The starting design is a nanobody of 116 residues, modelled with all three of its binding loops, the CDRs, against the side of its target, a four helix bundle protein. Every structure and binding outcome here is a computational prediction, and none comes from an experiment.

Target sequence: MAMRKDQIPDNKFTLPLDARELALYTRQITKNAKVFDLEIDASLPGQLRATADRIFFDIFGANDLRLDKPNEREERFKLQRHAVRLCTVLLAEIDMAKASYHLSGKRCSFWGNTVRDIRQRCRDWHESDAKRAKAL

Starting nanobody: EVKLVESGGGLVQPGGSLRLSCAASGSDFYLSPMGWYRQTPGKQRDLVADIFHGGFTNYGDSVKGRFTISRDNTKNTVYLQMNSLKPEDTAVYYCYGSNLLKGQYWGQGTQVTVSS

Modelled complex:
Amino acid sequence: MAMRKDQIPDNKFTLPLDARELALYTRQITKNAKVFDLEIDASLPGQLRATADRIFFDIFGANDLRLDKPNEREERFKLQRHAVRLCTVLLAEIDMAKASYHLSGKRCSFWGNTVRDIRQRCRDWHESDAKRAKAL
Amino acid sequence: EVKLVESGGGLVQPGGSLRLSCAASGSDFYLSPMGWYRQTPGKQRDLVADIFHGGFTNYGDSVKGRFTISRDNTKNTVYLQMNSLKPEDTAVYYCYGSNLLKGQYWGQGTQVTVSS
């Protein structure tokens, strides 16, 4: 059978897929009653899920908008910037969850570092698009 | 099936250098992070370094400034450059890779020995 490297394109833009995985992971972990005991706080798990979902939706929506059409370009940039801002909010929400529940330090580091990686990649995506737009 | 293959271990003098490699194959999904843990007999595995798909890195406190992790996403391969090696770096080094939804995957380990 063909090699897996041959099936994965070079420099594949995976940010929407990785944001989707973050949102799904956030849903999985926040519905685990052993970790997120609703007797402690009933609202924070929903806030975590909503923020992670919106990050994914913004990145997905931004990727569907064309850079070479001015009206679509403006909305694309707005969504990219909003996704970056929401990554920062999600980090604060994870910190609140760490303070509120019995979350392991390793889990919080893994979850938070994933968000930081996506945030930086979204910043880089916006900067790349801004440069490309100037050349249009 | 996901497979992680390490290479580059061995015996080196104190102050020397080694470069570890780990290639991932057999996966329809990206591993992020990828990196190394190390283990001495009777102790738990400790993080040495890992690197996310987008380049975000973490290092254990005892290796900061001496070790550098990097990755080539086109080859699904991570590299650990280990400089200024000390006897306390002697351990079995395990490559690992992770996916948020699928869990963690481990290599079989490679021995690094720092001795005069």

Numbering runs sequentially along each chain, without an antibody scheme. In CDR1, Tyr30 rests on target Thr14 and Pro33 on target Phe110. In CDR2, Phe52 and Phe56 lie along the target helix from Asn113 to Asp117, while His53, the Gly54 backbone and Asn58 hydrogen-bond to target Thr14, Asp117 and Asn113, respectively. In CDR3, Asn99 hydrogen-bonds to target Glu21, and Leu100 and Leu101 cover the surface around target Tyr25.

## Position 56

What is the verdict on Phe56 to Lys? Unfavorable: predicted binding is weaker. The phenylalanine lies against target Asn113 and Arg116, and with lysine no reliable binding pose emerges. Losing a hydrophobic contact and placing a positive charge near an arginine may both contribute. The starting design remains the running best.

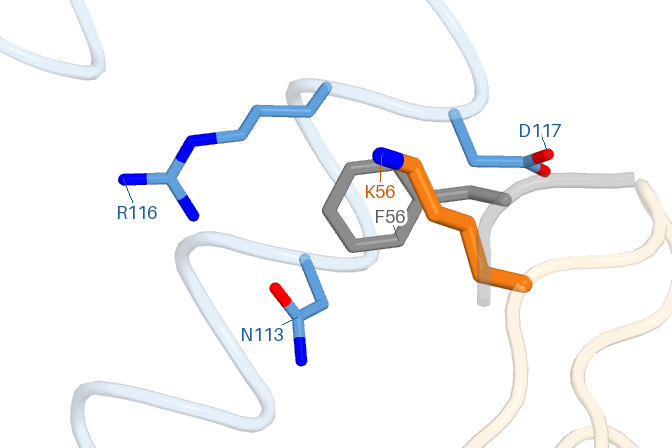
Phe56 to Lys, with the old side chain gray, the new one orange, and target Asn113, Arg116 and Asp117 blue. Throughout, dashed lines are the polar contacts of just the one model drawn; some don't hold up in repeat predictions, and the text doesn't count them.

## Positions 26, 28, 33 and 100

Would a candidate with Gly26 to Ala, Asp28 to Arg, Pro33 to Glu and Leu100 to Ile beat the running best? Probably not; it is predicted to fall short. Gly26 and Asp28 have little or no contact, but Pro33 and Leu100 both meet target Phe110, so disturbing that hydrophobic patch is a plausible cause. The candidate's placement is uncertain, and no single replacement can be blamed.

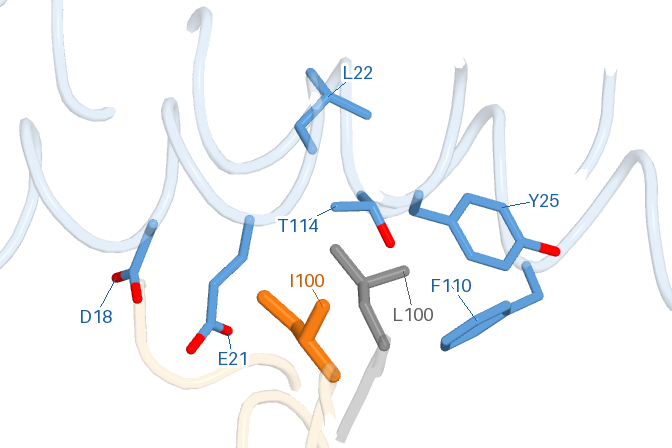
Leu100 to Ile, laid onto the earlier pose, among target Asp18, Glu21, Leu22, Tyr25, Phe110 and Thr114.

## Position 55

Is Gly55 to Trp affinity-enhancing, affinity-reducing or neutral? Affinity-reducing, by prediction. This CDR2 glycine only grazes target Asp117, and the tryptophan candidate finds no convincing fit. The ring may be too large, or the loop may need glycine's backbone freedom.

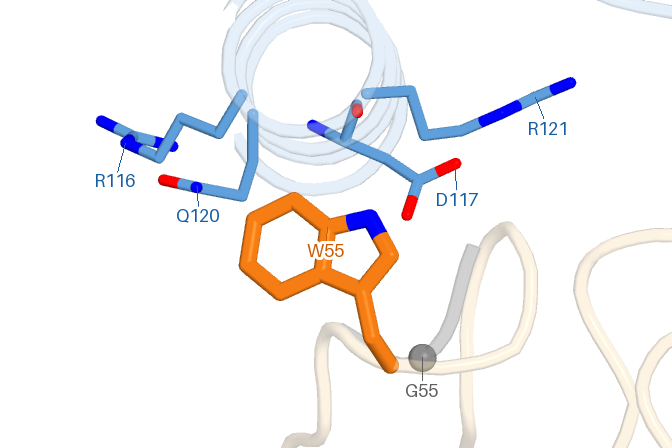
Gly55 to Trp, laid onto the earlier pose, beside target Arg116, Asp117, Gln120 and Arg121.

## Position 53

Which tag suits His53 to Lys: better, worse or tie? Better, as computed, and it becomes the running best. Lysine keeps the hydrogen bond to target Thr14, though it sits near the like charge of target Arg121, and binder Asn58 loses its bond to target Asn113. These contacts do not readily explain the gain, but attraction to nearby target Asp18 may help.

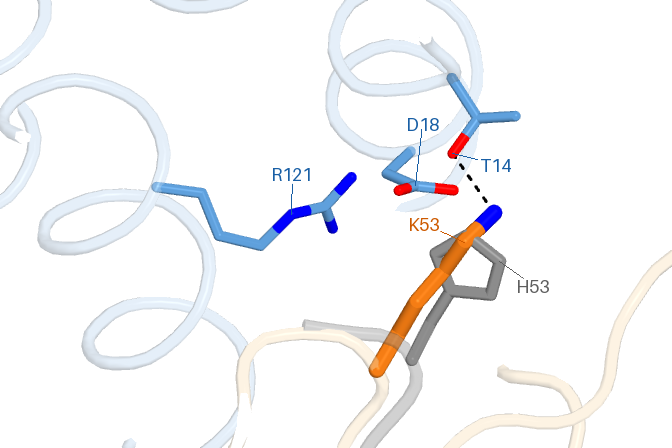
His53 to Lys, with target Thr14, Asp18 and Arg121.

## Position 29

Does Phe29 to Tyr raise, lower or preserve binding? It is predicted to preserve it. The CDR1 phenylalanine only brushes target Glu21, and tyrosine makes no consistent contact, so the added hydroxyl seems to have little to do. The running best is unchanged.

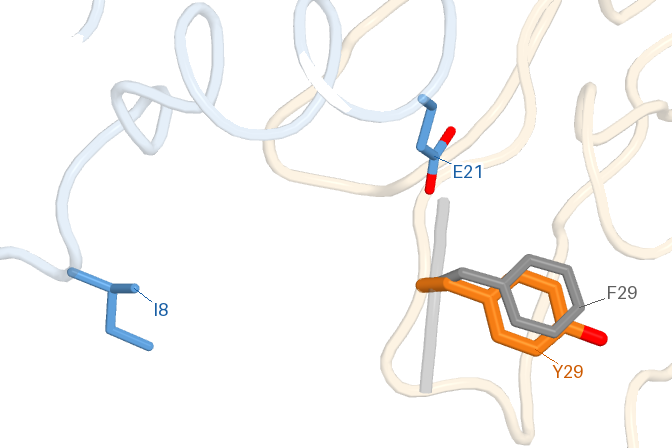
Phe29 to Tyr, with target Ile8 and Glu21.

## Position 56 again

Is Phe56 to Leu likely to gain or lose affinity? It is expected to gain, and it is carried forward. In the running best the ring touches target Asn113 and Asp117, whereas leucine meets Asn113 and Arg116. Binder Lys53 also gains a salt bridge to target Asp18 and packs against target Arg121. A smaller hydrophobic side chain may let the whole loop settle better.

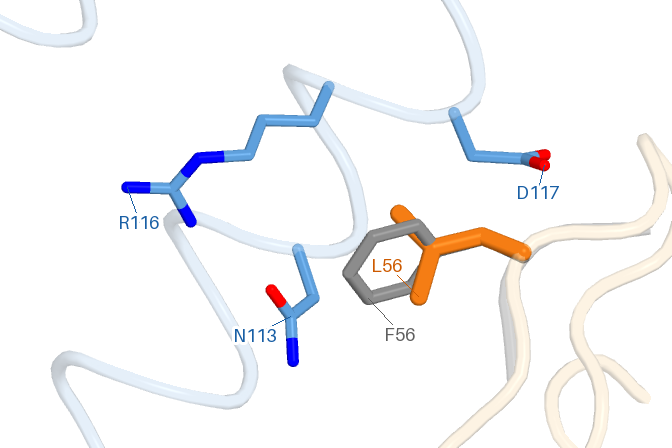
Phe56 to Leu, with target Asn113, Arg116 and Asp117.

## Position 100

What is the verdict on Leu100 to Trp? Strongly unfavorable: predicted binding is far weaker. Leucine sits between two target helices, touching Glu21, Leu22 and Tyr25 on one and Phe110 and Thr114 on the other. With tryptophan the nanobody cannot be placed reliably, which suggests that this groove selects for shape as well as hydrophobicity.

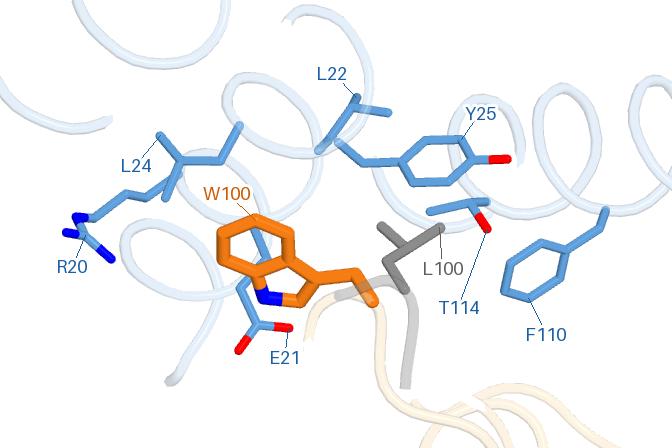
Leu100 to Trp, laid onto the earlier pose, with target residues including Glu21, Leu22, Tyr25, Phe110 and Thr114.

## Position 53 again

If Lys53 to Asn were built, would it beat the running best? Probably not; it is predicted to fall far short. Lysine hydrogen-bonds to target Thr14, pairs with Asp18 and lies against Arg121. Asparagine only skims these residues and Asp117, apparently lacking the reach and positive charge to engage them.

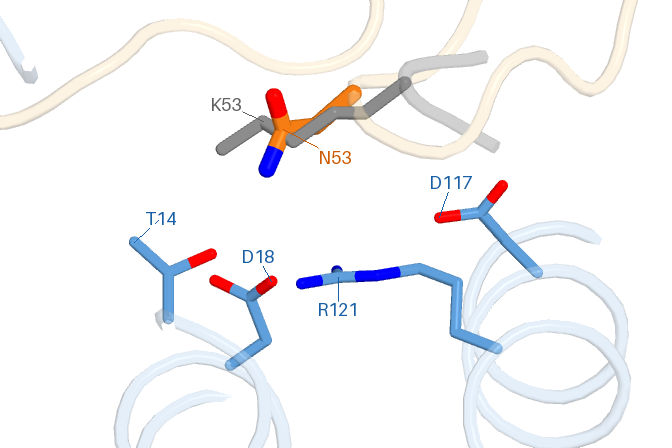
Lys53 to Asn, with target Thr14, Asp18, Asp117 and Arg121.

## Another side chain at 56

Does Leu56 to Glu count as enhancing, reducing or neutral? It sharply reduces computed affinity. Leucine's packing against target Asn113 and Arg116 gives way to an uncertain pose. Glutamate might seem a partner for Arg116, but target Asp117 is also close. Since lysine fares poorly too, the position appears to prefer an uncharged, hydrophobic residue.

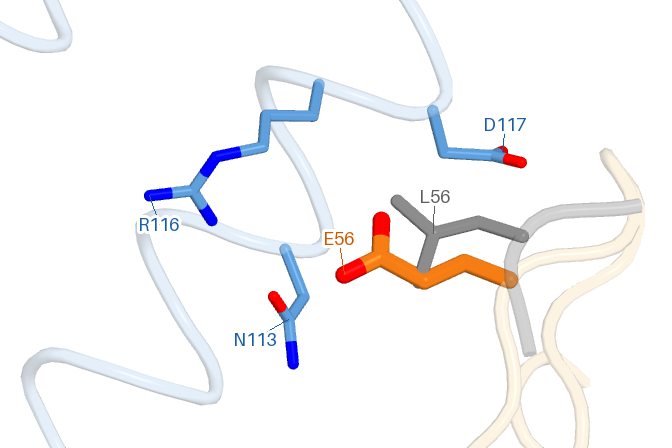
Leu56 to Glu, with target Asn113, Arg116 and Asp117.

## Positions 29, 54, 98 and 99

Together, are Phe29 to Tyr, Gly54 to Ser, Ser98 to Ala and Asn99 to Ser better, worse or a tie? Better in the prediction, and all four enter the running best. Ser54 keeps the backbone hydrogen bond to target Asp117, adds one through its hydroxyl, and fits against Asp117, Gln120 and Arg121. Ala98 rests on target Phe110, which serine only grazed. Ser99 gives up the hydrogen bond to target Glu21, and Tyr29 has no stable contact.

The pose also shifts. Binder Tyr30 reaches target Leu17, binder Phe52 trades target Thr114 for Phe110, binder Lys53 gains a backbone hydrogen bond to target Asp117, and binder Leu100 leaves target Glu21. Ser54 is a tempting explanation, but the credit belongs to the set.

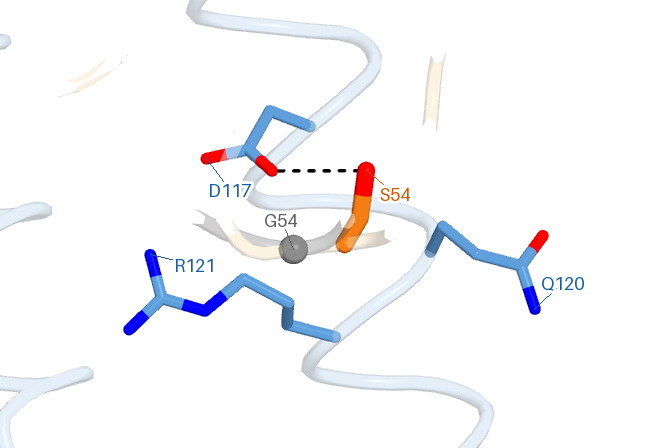
Gly54 to Ser, with target Asp117, Gln120 and Arg121.

## Position 33

Does Pro33 to Ala raise, lower or preserve binding? It raises predicted binding and is kept. Alanine touches target Phe110 less than proline does, yet binder Phe52 regains target Thr114, and Thr74 in the binder's framework meets target Asn11. The benefit may be indirect, with removal of the rigid ring letting other residues adjust.

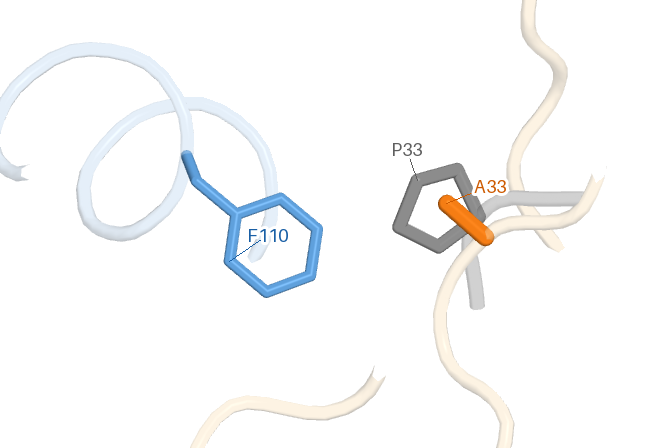
Pro33 to Ala, with target Phe110.

## Positions 32, 34 and 102

Is a candidate with Ser32 to Asn, Met34 to Thr and Lys102 to Arg likely to gain or lose affinity? A gain is predicted, making it the running best. Asn32 packs against target Phe110 and Thr114, and Arg102 forms a salt bridge with target Glu21, where the old side chains made only glancing contact. Position 34 has no steady contact before or after. Binder Lys53 adds packing against target Asp18, while the Thr74 contact is lost. The new contacts plausibly help, though their shares cannot be separated.

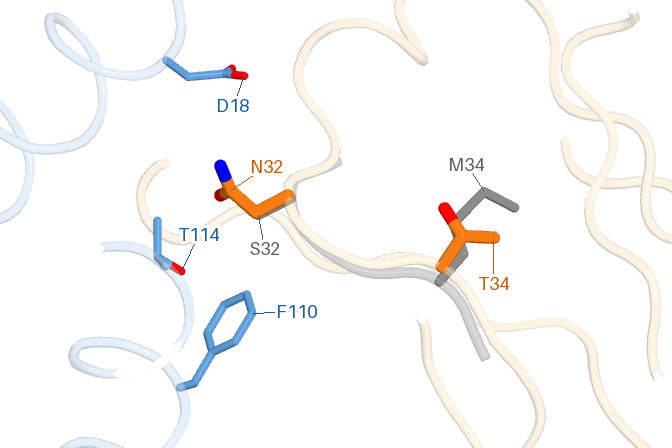
Ser32 to Asn and Met34 to Thr, with target Asp18, Phe110 and Thr114.

## Position 58

What is the verdict on Asn58 to Tyr? Indifferent: there is no real change in modelled binding, and it is not kept. Tyrosine hydrogen-bonds to and rests on target Asn113, which asparagine now scarcely reaches, and binder Leu56 gains contact with target Arg116. However, binder Tyr30 loses target Leu17 and Glu21, so gains in one loop may be offset in another.

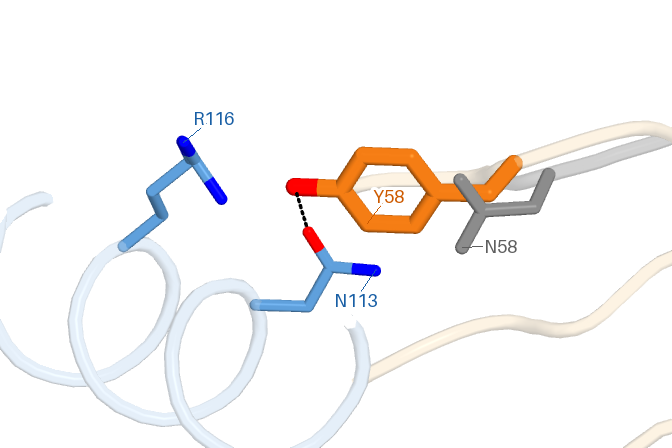
Asn58 to Tyr, with target Asn113 and Arg116.

## Position 99

Is Ser99 to Met enhancing, reducing or neutral? It greatly reduces predicted affinity. Serine lightly touches target Glu21 and Phe110, and methionine only brushes Phe110. Binder Leu100 gains target Glu21 but loses Trp111, and binder Tyr30 loses target Glu21. The longer side chain may unseat its neighbor Leu100, although these modest changes do not fully explain so large a drop.

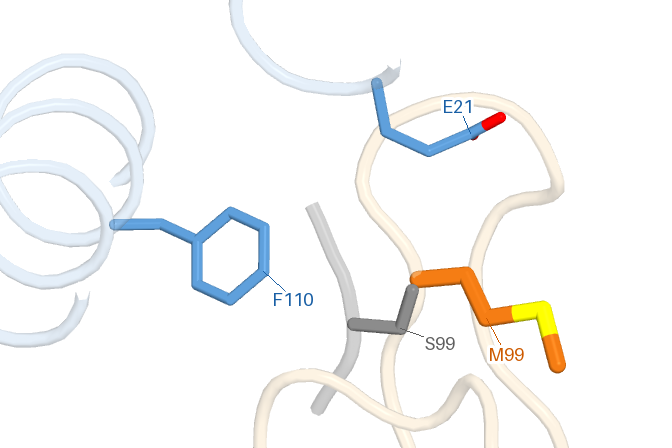
Ser99 to Met, with target Glu21 and Phe110.

## Positions 30, 33, 56 and 100

Are Tyr30 to Trp, Ala33 to Ser, Leu56 to Thr and Leu100 to Glu together better, worse or a tie? Far worse, as computed, with no dependable pose. In the running best, Tyr30 covers target Leu17 and Glu21, Ala33 grazes target Phe110, and Leu56 meets target Asn113. Leu100 is surrounded by target Leu22, Tyr25, Phe110, Trp111 and Thr114. Burying a charge there is probably costly, but the other replacements may contribute.

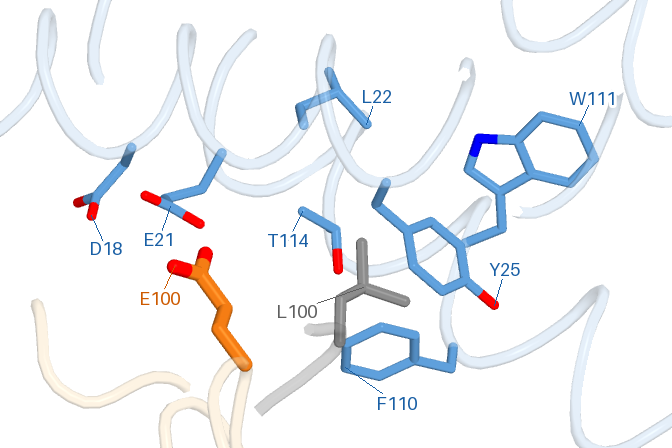
Leu100 to Glu, laid onto the earlier pose, with target residues including Leu22, Tyr25, Phe110, Trp111 and Thr114.

## What the predictions favor

The overall best is the candidate that introduces Asn32, Thr34 and Arg102, and it also carries Tyr29, Ala33, Lys53, Ser54, Leu56, Ala98 and Ser99. It is predicted to bind far better than the start, with a confidently modelled interface.

Its sequence: EVKLVESGGGLVQPGGSLRLSCAASGSDYYLNATGWYRQTPGKQRDLVADIFKSGLTNYGDSVKGRFTISRDNTKNTVYLQMNSLKPEDTAVYYCYGASLLRGQYWGQGTQVTVSS

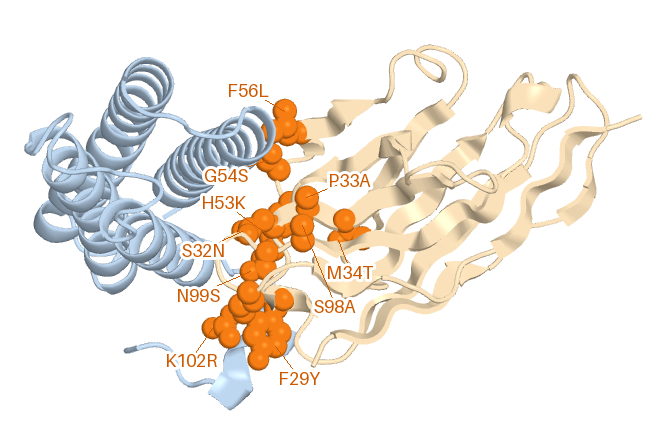
The whole final complex, with the target pale blue, the binder pale orange, and side chains that differ from the start as orange spheres.

The predictions favor a hydrophobic center, with binder Leu100 in the groove between the helices, Leu101 on target Leu24 and Tyr25, and binder Asn32, Phe52 and Ala98 around target Phe110. Binder Tyr29 and Tyr30 cover target Leu17 in the final model, although Tyr29 alone brings no predicted gain.

Around that center they favor matched polar partners: long, positive side chains at binder positions 53 and 102 for target Asp18 and Glu21, and a small hydroxyl at 54 for target Asp117. Of these, only Lys53 is tested on its own. Binder position 56 does best with a medium hydrophobic residue, and 33 and 99 with small ones.

The predictions disfavor either charge at 56, a short neutral residue at 53, and bulk at 55, 99 or 100. Every candidate that replaces Leu100 fares worse, so that leucine is best left in place.